# Tuning an antibody Fv against S-ribosylhomocysteine lyase

The target was bacterial S-ribosylhomocysteine lyase: MEKIASFQVNHKKLNRGIYVSRFDEINGNYITTFDVRMKLPNREPVINIAELHTIEHLGATFLRNHPTKKDDIIYFGPMGCRTGFYLILKGKLESKDIVELMKEMFNFIK

The starting Fv, with heavy chain (HC) and light chain (LC) each numbered sequentially: VH: EVQLLESGGDLIQPGGSLRLSCAASGVLFRILILSWVRQAPGKGLEWVSIIYVFGETFYADSVKGRFTISRDNSKNTLYLQMHSLRAEDTAVYYCARVRPDGYMDVWGKGTTVTVSS VL: DIVMTQSPSFLSASVGDRVTITCRASQGIIIYVAWYQQKPGKAPKLLIQAASTLQSGVPSRFSGSGSGTEFTLTISSLQPEDFATYYCQQHFDTPSTFGQGTKVEIK

Modelled complex:
């Protein structure tokens, strides 16, 4: 079994945006964890609870029904700190690879 | 299929300490949100604690400062470290998988903690 | 903390009856209520989430409704295996909280 490099995002230095927070390898296949940060940790009010639920519900619905990506979605869920969401996808990806997916998702949520 | 199995329940004196374990199988453990829920004899369900994917933790006021939830992703195991146990901590302790919007769809069978002189 | 209040605490009914259990939240929680069934000596089993979404494998005689602060679980035709205690849970905010339970007895 090969060693997997994982990156932990330093919450005190993170700005809003899409960041790779972790890579994992399972049986020769990679999965990538993204930090979809919407509020600056420790510097802004957290996401409203009702808004958090709306984003989770509609975001999950969008991702589950996405015409080309639905089978690649492993996880979408809120951070406990309520400043953003984690998105986990199959593959070894970079933030730029999901920018359009996230734009589509947030447009769907509107 | 996700399966959860608790262990470590025991009879212990007030003021004592105990560590509960919850072993998970059939799933990628590191993406689980996990919670402890307890049930005193003849009573209802009481949420105890939750741990999120990257280790953020929250506790019921009744256990804050005395209980610590943790996870070891390399062992696929959730823990509840209990200190300063009181008679009112006597309960069956369940671990549960929490879905992103907060409901609990997989439960273990429970482990019994009895705090008695 | 959001307080969840169930009524009734006990319910006795015959096989075939329609049974309704009510759960009231101390503040608005939109639709974020789950319902659980627990039989003696067993772990709770999820029946419904988000007020009305039935879990896979749960018989269609179970249904849920409500929004805001008032929620109901309905069993349309009670069966012998439905003898259990039922709990509501708000899954809107942390700490998540449960109602005190409703014990359903078959007459």
């Amino acid at each position: 079994m090969e060693k997997i490099a994982s990156f932990q995002v330093n919450h005190k230095k993170l700005n809003r945006g899409i960041y790779v927070s972790r890579f994992d390898e399972i049986n020769g296949n990679y999965i990538t964890t993204f930090d979809v940060r919407m509020k600056l940790p420790n510097r802004e009010p957290v996401i409203n609870i009702a808004e958090l639920h709306t984003i989770e519900h509609l975001g999950a619905t969008f991702l589950r029904n996405h015409p080309t990506k639905k089978d690649d979605i492993i996880y979408f869920g809120p951070m406990g700190c309520r400043t953003g969401f984690y998105l986990i996808l199959k593959g070894k990806l970079e933030s730029k690879d999901i920018v359009e997916l996230m734009k589509e998702m947030f447009n769907f949520i509107k | 299929e996700v399966q959860l199995l608790e262990s470590g329940g025991d009879l212990i004196q007030p003021g004592g300490s105990l560590r509960l374990s919850c072993a998970a199988s059939g799933v990628l453990f590191r993406i689980l949100i996990l919670s402890w829920v307890r049930q005193a004899p003849g009573k209802g369900l009481e949420w105890v604690s939750i741990i999120y994917v990257f280790g953020e933790t929250f506790y019921a006021d009744s256990v804050k400062g005395r209980f610590t939830i943790s996870r070891d992703n390399s062992k696929n195991t959730l823990y509840l470290q209990m200190h300063s146990l009181r008679a009112e901590d006597t309960a069956v302790y369940y671990c549960a998988r929490v879905r992103p919007d907060g409901y609990m769809d997989v439960w273990g069978k429970g482990t019994t903690v009895t705090v008695s002189s | 903390d959001i307080v969840m209040t169930q009524s009734p605490s006990f319910l006795s009914a015959s096989v075939g009856d329609r049974v309704t259990i009510t759960c009231r939240a101390s503040q608005g929680i939109i639709i974020y209520v789950a319902w659980y069934q627990q039989k003696p000596g067993k772990a709770p089993k999820l029946l419904i989430q988000a007020a009305s979404t039935l879990q896979s494998g749960v018989p269609s005689r179970f249904s849920g409704s409500g929004s805001g602060t008032e929620f109901t679980l309905t069993i349309s035709s009670l069966q012998p295996e439905d003898f259990a205690t039922y709990y509501c849970q708000q899954h809107f905010d942390t700490p998540s909280t449960f109602g005190q339970g409703t014990k359903v007895e078959i007459k």

All the structures and binding outcomes below are computational predictions, not experimental measurements.

## Step 1: HC Phe54 to Met

HC Phe54, in CDR-H2, lay against the target's strand residues Arg22, Thr33 and Tyr86. With Met in its place, binding to the target was presumably enhanced, and the change was kept.

Met54 held on to Arg22 and Tyr86 but eased off Thr33. Nearby, HC Val53 reached target Tyr86 and HC Ile31 reached target Ile74. A flexible hydrophobic chain probably fitted this surface more easily than a rigid ring, letting its neighbors settle in.

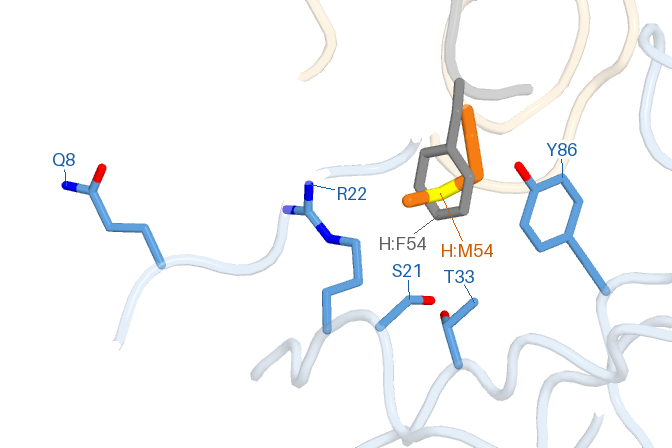
HC Phe54 to Met near target Arg22, Thr33 and Tyr86, with the old side chain in gray, the new one in orange and target residues in blue. Only one of the repeated predictions is pictured each time, with dashes for its possible hydrogen bonds; a bond that most other predictions lack is treated as absent in the text.

## Step 2: LC Thr94 to Arg

LC Thr94, in CDR-L3, only grazed target Arg82. Per the model, binding after the change to Arg moved upward, and this became the best design so far.

Arg94 hydrogen-bonded to the backbone of target Gly80, and HC Glu56 gained a bond to the backbone of Cys81 in the same target loop. Arginine is long enough to reach backbone that threonine cannot. The new bonds apparently outweighed the cost of placing a positive charge near target Arg82.

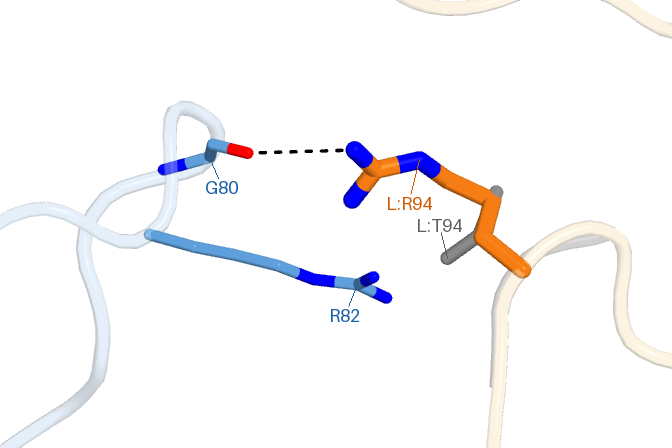
LC Thr94 to Arg, shown with target Gly80 and Arg82.

## Step 3: HC Val53 to Tyr and LC Arg94 to Phe

HC Val53, in CDR-H2, rested on target Tyr75 and Tyr86, while LC Arg94 bonded to the backbone of target Gly80. Predicted affinity after both changes stood far below that of the best design so far, so neither was kept.

Tyr53 actually touched more of the target, adding Thr33 and Ile88, although HC Ile31 shifted from target Tyr75 to Ile88. Phe94 had no side-chain donor for Gly80 and only brushed Arg82. The lost bond likely hurt, and the tyrosine may have crowded the strands, but their shares could not be separated.

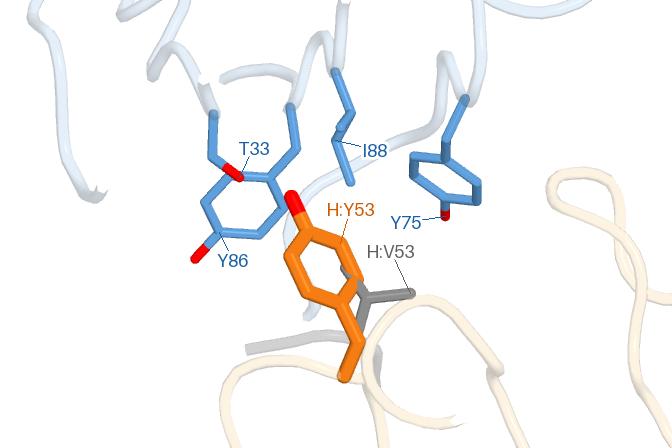
HC Val53 to Tyr among target Thr33, Tyr75, Tyr86 and Ile88.

## Step 4: HC Arg30 to Leu and HC Ile31 to Ala

In CDR-H1, HC Arg30 formed a salt bridge with target Asp24 and a hydrogen bond with Thr33, while sitting near the like charge of Arg22. HC Ile31 leaned on target Ile74 and Tyr75. For predicted binding, the two changes together were beneficial, and both were carried forward.

Leu30 lay against Asp24 and bonded to Arg22 through its own backbone, while Ala31 made only faint contact. HC Leu28 moved from target Ile26 to target Ile31 and Ile74, and HC Ile33 met target Tyr75. Relief of charge repulsion and room for the loop to reseat were both plausible causes, so neither change earned the credit alone.

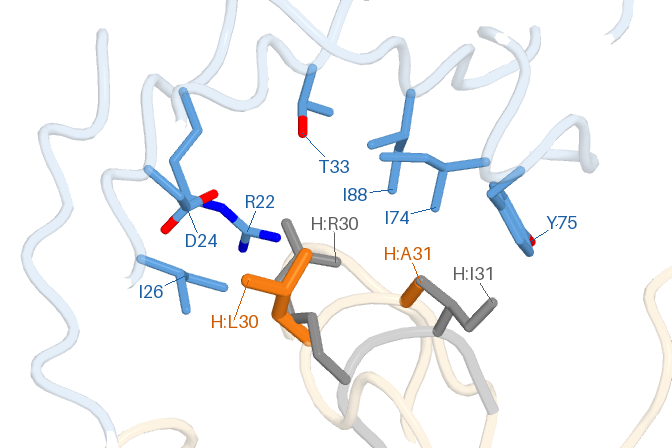
HC Arg30 to Leu and HC Ile31 to Ala, with target Arg22, Asp24, Thr33, Ile74 and Tyr75.

## Step 5: LC Tyr32 to Val and LC Phe92 to Asn

LC Tyr32 (CDR-L1) and LC Phe92 (CDR-L3) both pressed against His53 on a target helix. Phe92 also covered target Ile49 and bonded to His53 through its backbone. When the two changes were modeled, the complex was destabilized, and they were dropped.

Val32 made no lasting contact, and Asn92 only skimmed target Ile49 and Arg82, without the backbone bond. The helix probably needed the broad cover the rings had given it, though this step did not show which ring mattered more.

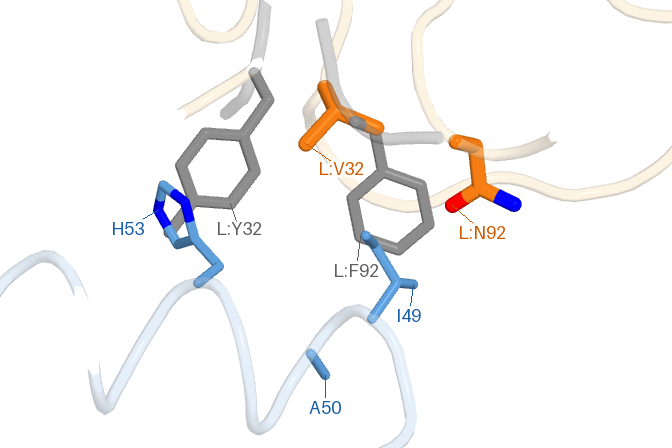
LC Tyr32 to Val and LC Phe92 to Asn beside target Ile49, Ala50 and His53.

## Step 6: HC Leu30 to Lys

HC Leu30 sat against target Asp24, with its backbone bonded to target Arg22. With Lys there, the predicted affinity of the binder fell, so Leu stayed.

Lys30 made a salt bridge with Asp24, but the backbone bonds from HC positions 30 and 53 to Arg22 disappeared. HC Met54 also lost touch with target Gln8 and Ser21. A positive charge here may have disturbed Arg22, costing more than the salt bridge returned.

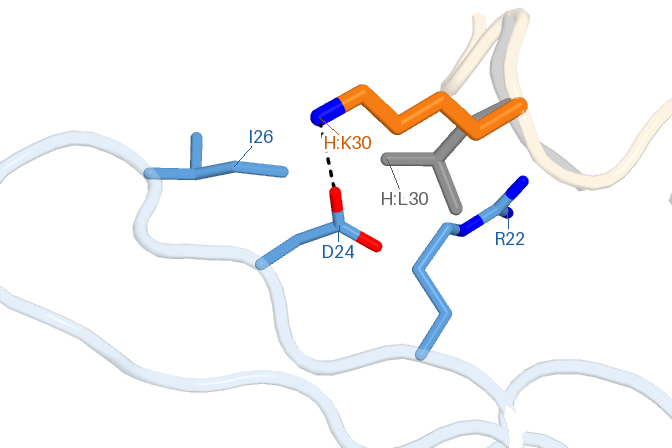
HC Leu30 to Lys near target Arg22, Asp24 and Ile26.

## Step 7: HC Ala31 to Val and LC Arg94 to Asn

HC Ala31 lightly touched target Ile74, Tyr75 and Ile88, and LC Arg94 reached the backbone of target Gly80. With both changes applied, binding was presumably reduced, and the pair was set aside.

Val31 made firmer contact with Tyr75 and Ile88, but HC Leu28 came away from target Ile31 and Ile74. Asn94, polar but short, had no stable hold on the target. Either the displaced leucine or the missing Gly80 bond could have caused the drop.

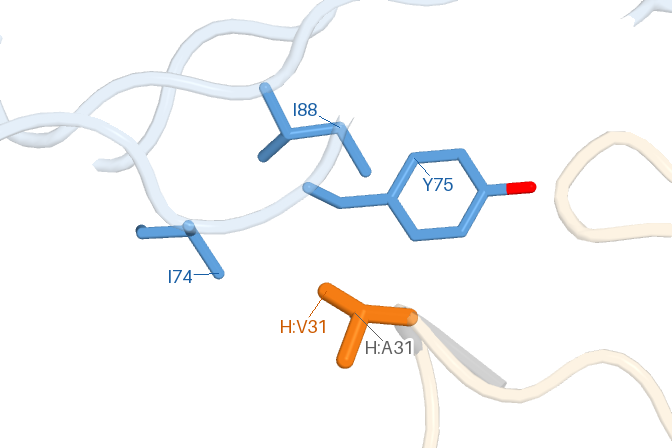
HC Ala31 to Val facing target Ile74, Tyr75 and Ile88.

## Step 8: HC Tyr52 to Val

HC Tyr52, in CDR-H2, lay over target Gly80. Per the model, binding after the change to Val moved downward, and Tyr was retained.

Val52 hardly reached Gly80, and HC Glu56 lost its contact with target Met79. Glycine leaves its backbone exposed, which lets a flat ring lie close. A short, branched side chain probably could not supply that surface.

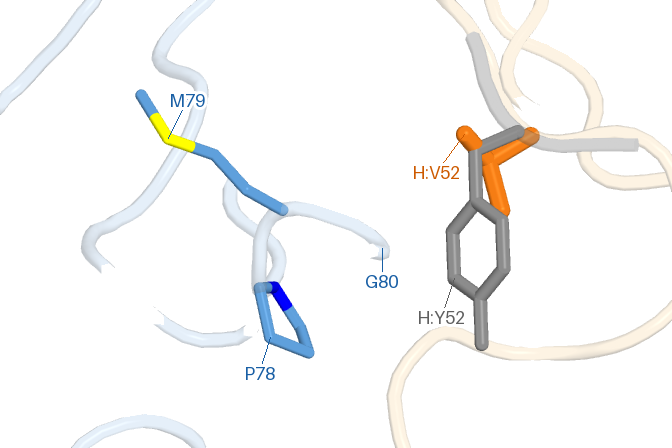
HC Tyr52 to Val beside target Pro78, Met79 and Gly80.

## Step 9: HC Pro100 to Phe

HC Pro100, in CDR-H3, nestled between the target's helical Glu56 and its strand residues Tyr75 and Gly77. Predicted affinity after the change to Phe stood below that of the best design so far, and the change was discarded.

Of those partners, Phe100 kept only Glu56, and HC Met54 lost contact with target Thr33. The site seemed to suit a compact residue, and proline may also have helped hold the loop in shape.

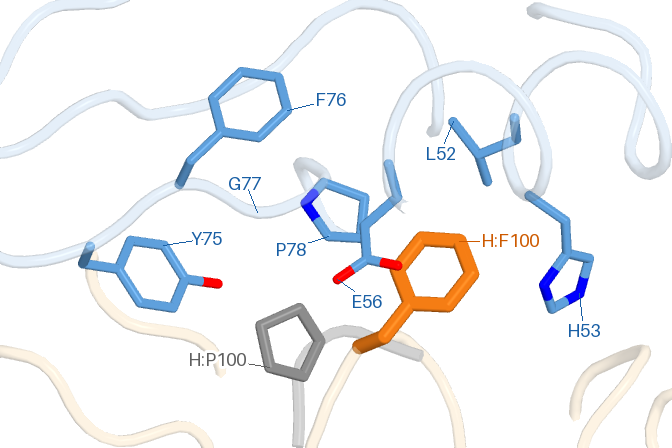
HC Pro100 to Phe, with target Glu56, Tyr75 and Gly77 among the residues drawn.

## Step 10: HC Tyr52 to Phe

HC Tyr52, still covering target Gly80, was next changed to Phe. For predicted binding, this was essentially inconsequential, and Tyr stayed.

Phe52 lay against both Gly80 and Met79. Taken with the valine result, this suggested that the ring did the work and the hydroxyl added little.

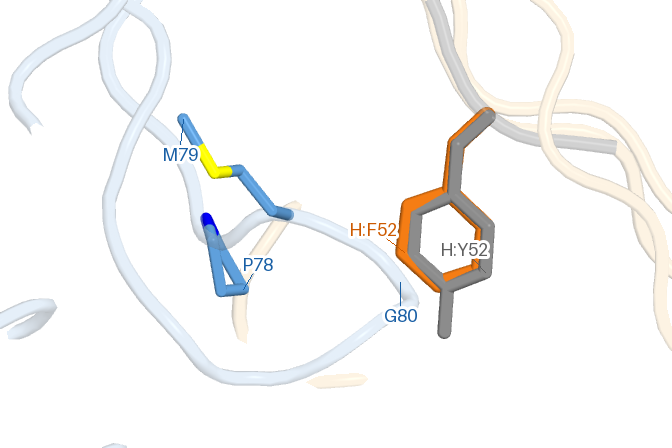
HC Tyr52 to Phe, shown with target Pro78, Met79 and Gly80.

## Step 11: HC Ile33 to Phe

HC Ile33, in CDR-H1, touched target Tyr75. When the change to Phe was modeled, the complex was largely unaffected, so it was not adopted.

Despite its size, Phe33 only grazed Tyr75. HC Pro100 picked up target Phe76, while HC Glu56 let go of target Met79. These shifts may have offset each other, or the Tyr75 contact may have mattered little.

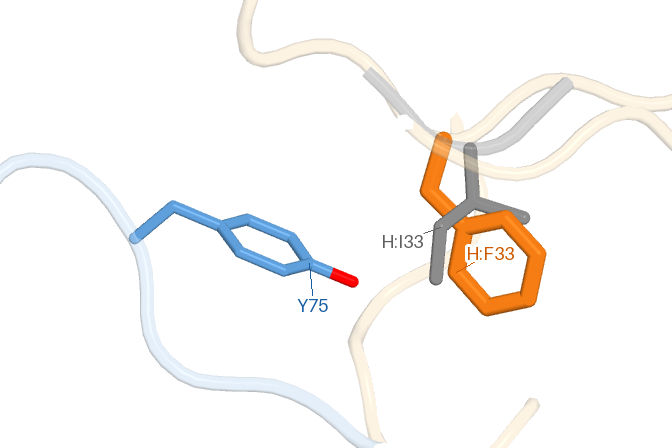
HC Ile33 to Phe next to target Tyr75.

## Step 12: HC Ile33 to Leu and LC Ile30 to Gly

HC Ile33 rested on target Tyr75, and LC Ile30, in CDR-L1, on the target's helical Ala50. With both changes, predicted affinity stayed about where it was, and the best design so far was left as it stood.

Leu33 made only faint contact with Tyr75, and Gly30 made no persistent contact. Elsewhere, HC Leu30, Val53 and Pro100 gained target Ile26, Ile88 and Phe76, respectively. Neither isoleucine looked essential, although those gains could have masked a loss.

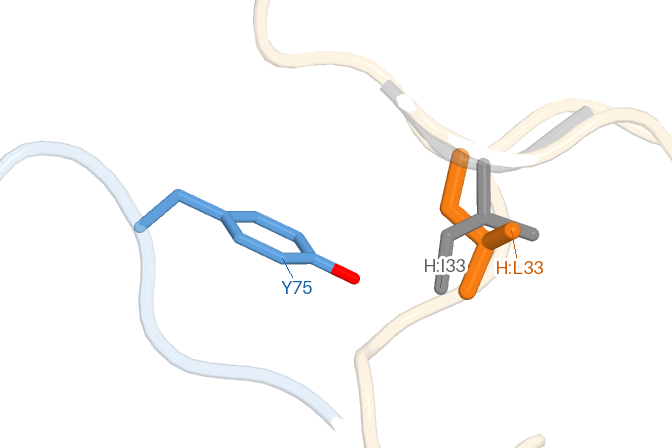
HC Ile33 to Leu next to target Tyr75.

## Step 13: LC Phe92 to Tyr

LC Phe92 covered target Ile49 and His53 and bonded to His53 through its backbone. With Tyr in its place, binding was presumably maintained at much the same level, and Phe was kept.

Tyr92 reproduced those interactions. The ring and backbone seemed to be what counted, since the added hydroxyl found no new partner on the target.

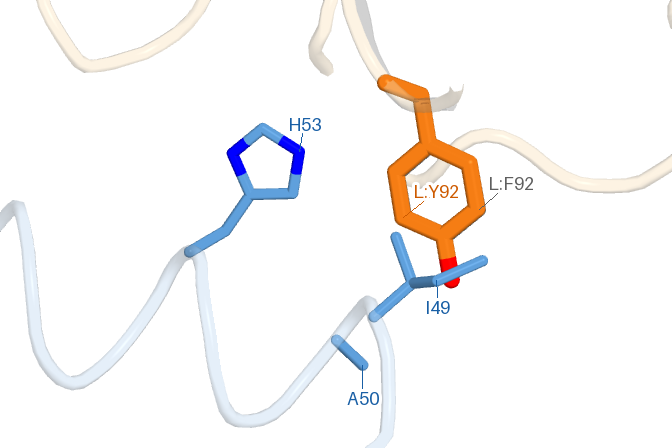
LC Phe92 to Tyr against target Ile49, Ala50 and His53.

## Step 14: LC Arg94 to Tyr

LC Arg94 bonded to the backbone of target Gly80, close to the like charge of Arg82. Per the model, binding after the change to Tyr moved downward, so Arg remained.

Tyr94 just brushed Arg82 and did not bond to Gly80. Because this change was made alone, it supported the idea that the bond was worth more than relief from repulsion. Thr, Phe and Asn had all missed that bond too.

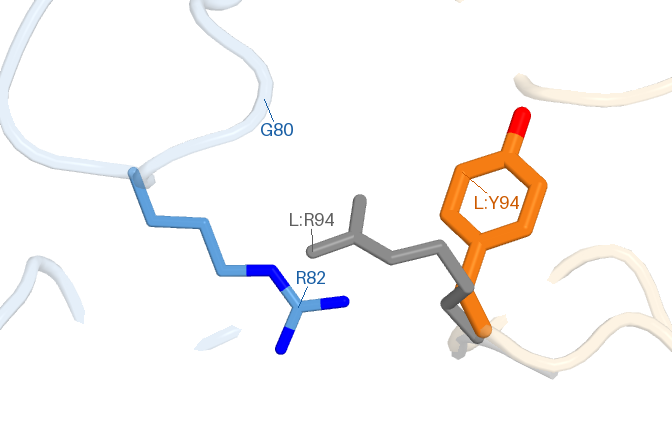
LC Arg94 to Tyr near target Gly80 and Arg82.

## Step 15: HC Leu28 to Ile

HC Leu28, in CDR-H1, sat on target Ile31 and Ile74. Predicted affinity after the change to Ile stood roughly level with that of the best design so far, and Leu was retained.

Ile28 kept only Ile74, while HC Leu30 gained target Ile26 and HC Glu56 lost target Met79. This hydrophobic patch appeared tolerant of side-chain shape.

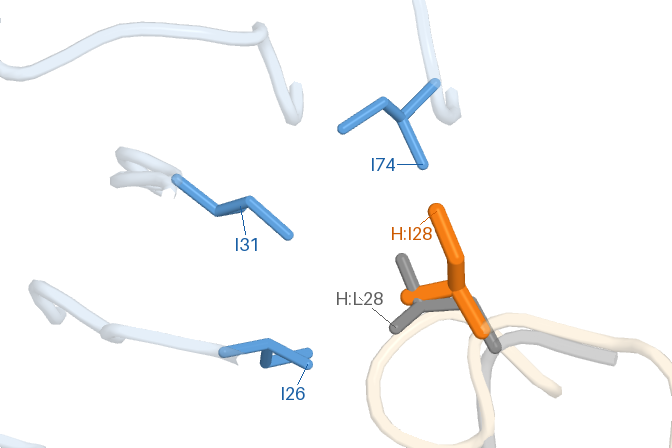
HC Leu28 to Ile by target Ile26, Ile31 and Ile74.

## Step 16: HC Leu28 to Val and LC Ile30 to Tyr

HC Leu28 contacted target Ile31 and Ile74, and LC Ile30 contacted target Ala50. For predicted binding, the two changes together made little difference, and neither was carried forward.

Val28 only skimmed the target's isoleucines, while Tyr30 kept the Ala50 contact. HC Leu30 gained target Ile26 and LC Phe92 gained Ala50, but HC Met54 lost target Gln8. Both changed positions looked permissive, though opposing effects could have canceled.

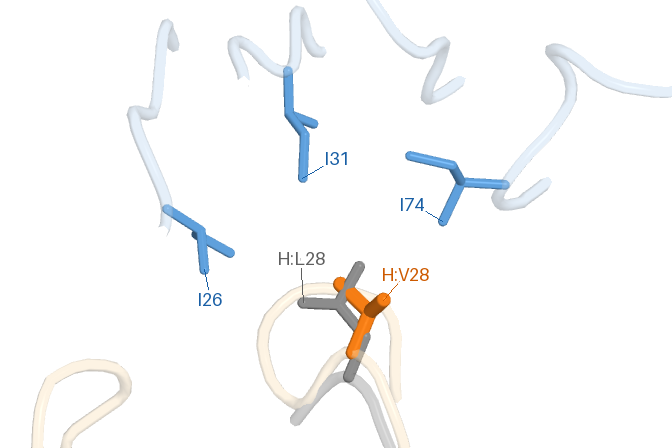
HC Leu28 to Val by target Ile26, Ile31 and Ile74.

## Step 17: HC Leu30 to Asp and HC Phe58 to Asn

HC Leu30 lay against target Asp24 with its backbone bonded to Arg22, and HC Phe58, in CDR-H2, rested on target Gly80. When both changes were modeled, the complex was strongly destabilized, and they were rejected.

The model could not place this binder reliably, so there were no trustworthy contacts to explain the result. On chemical grounds, Asp30 might have repelled target Asp24, and Asn58 removed a ring from Gly80. Either or both could have been responsible.

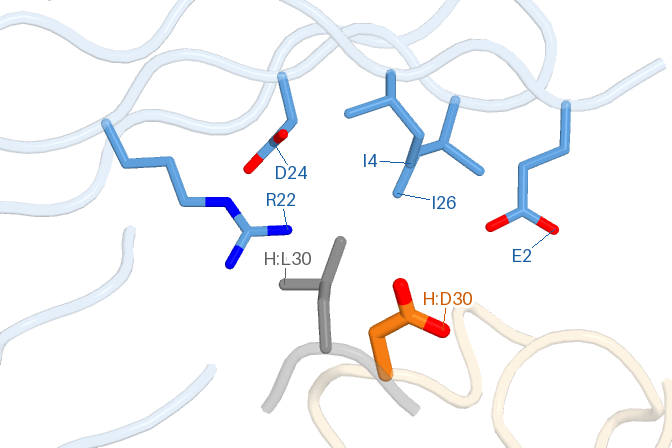
HC Leu30 to Asp near target Arg22, Asp24 and Ile26.

## The best design overall

The best design came from step 4 and carried HC Leu30, HC Ala31, HC Met54 and LC Arg94. It was predicted to bind far better than the starting Fv, with a confidently modeled interface.

Its sequence was: VH: EVQLLESGGDLIQPGGSLRLSCAASGVLFLALILSWVRQAPGKGLEWVSIIYVMGETFYADSVKGRFTISRDNSKNTLYLQMHSLRAEDTAVYYCARVRPDGYMDVWGKGTTVTVSS VL: DIVMTQSPSFLSASVGDRVTITCRASQGIIIYVAWYQQKPGKAPKLLIQAASTLQSGVPSRFSGSGSGTEFTLTISSLQPEDFATYYCQQHFDRPSTFGQGTKVEIK

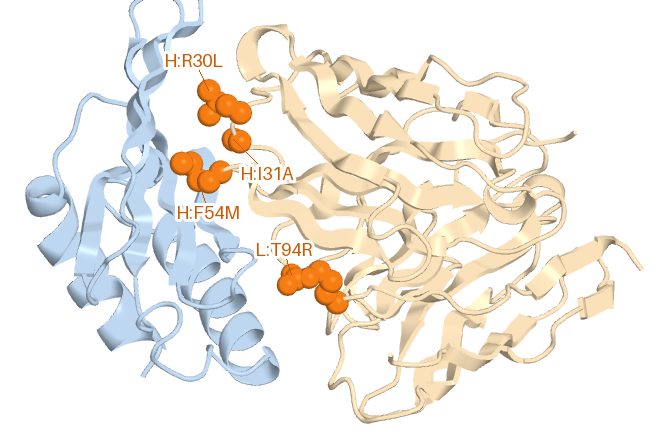
The whole final complex, with the target in pale blue, the binder in pale orange and side chains that differ from the start as orange spheres.

## What the predictions favored for this target

At the target loop from Met79 to Arg82, the predictions favored an aromatic ring at HC 52 over Gly80, and Arg at LC 94 bonding to the Gly80 backbone. HC Glu56, HC Phe58 and the salt bridge from LC Asp93 to target Arg82 completed this contact, though none was tested alone.

On the target's strands, they favored flexible Met at HC 54 and uncharged Leu at HC 30 paired with small Ala at HC 31, with Val retained at HC 53. Compact Pro at HC 100 suited the space between strand and helix. Around target Ile49 and His53, they favored keeping the aromatic pair at LC 32 and LC 92, with Phe or Tyr serving at 92. HC 28, HC 33 and LC 30 tolerated the changes tried without a predicted gain.

The predictions argued against charge at HC 30, a bulky ring at HC 100, shrinking the rings that covered target Gly80 or His53, and giving up Arg at LC 94. Tyr at HC 53 was also suspect, though it was only tried in a pair. An extra salt bridge or a larger side chain did not reliably help when neighboring contacts were lost along the way.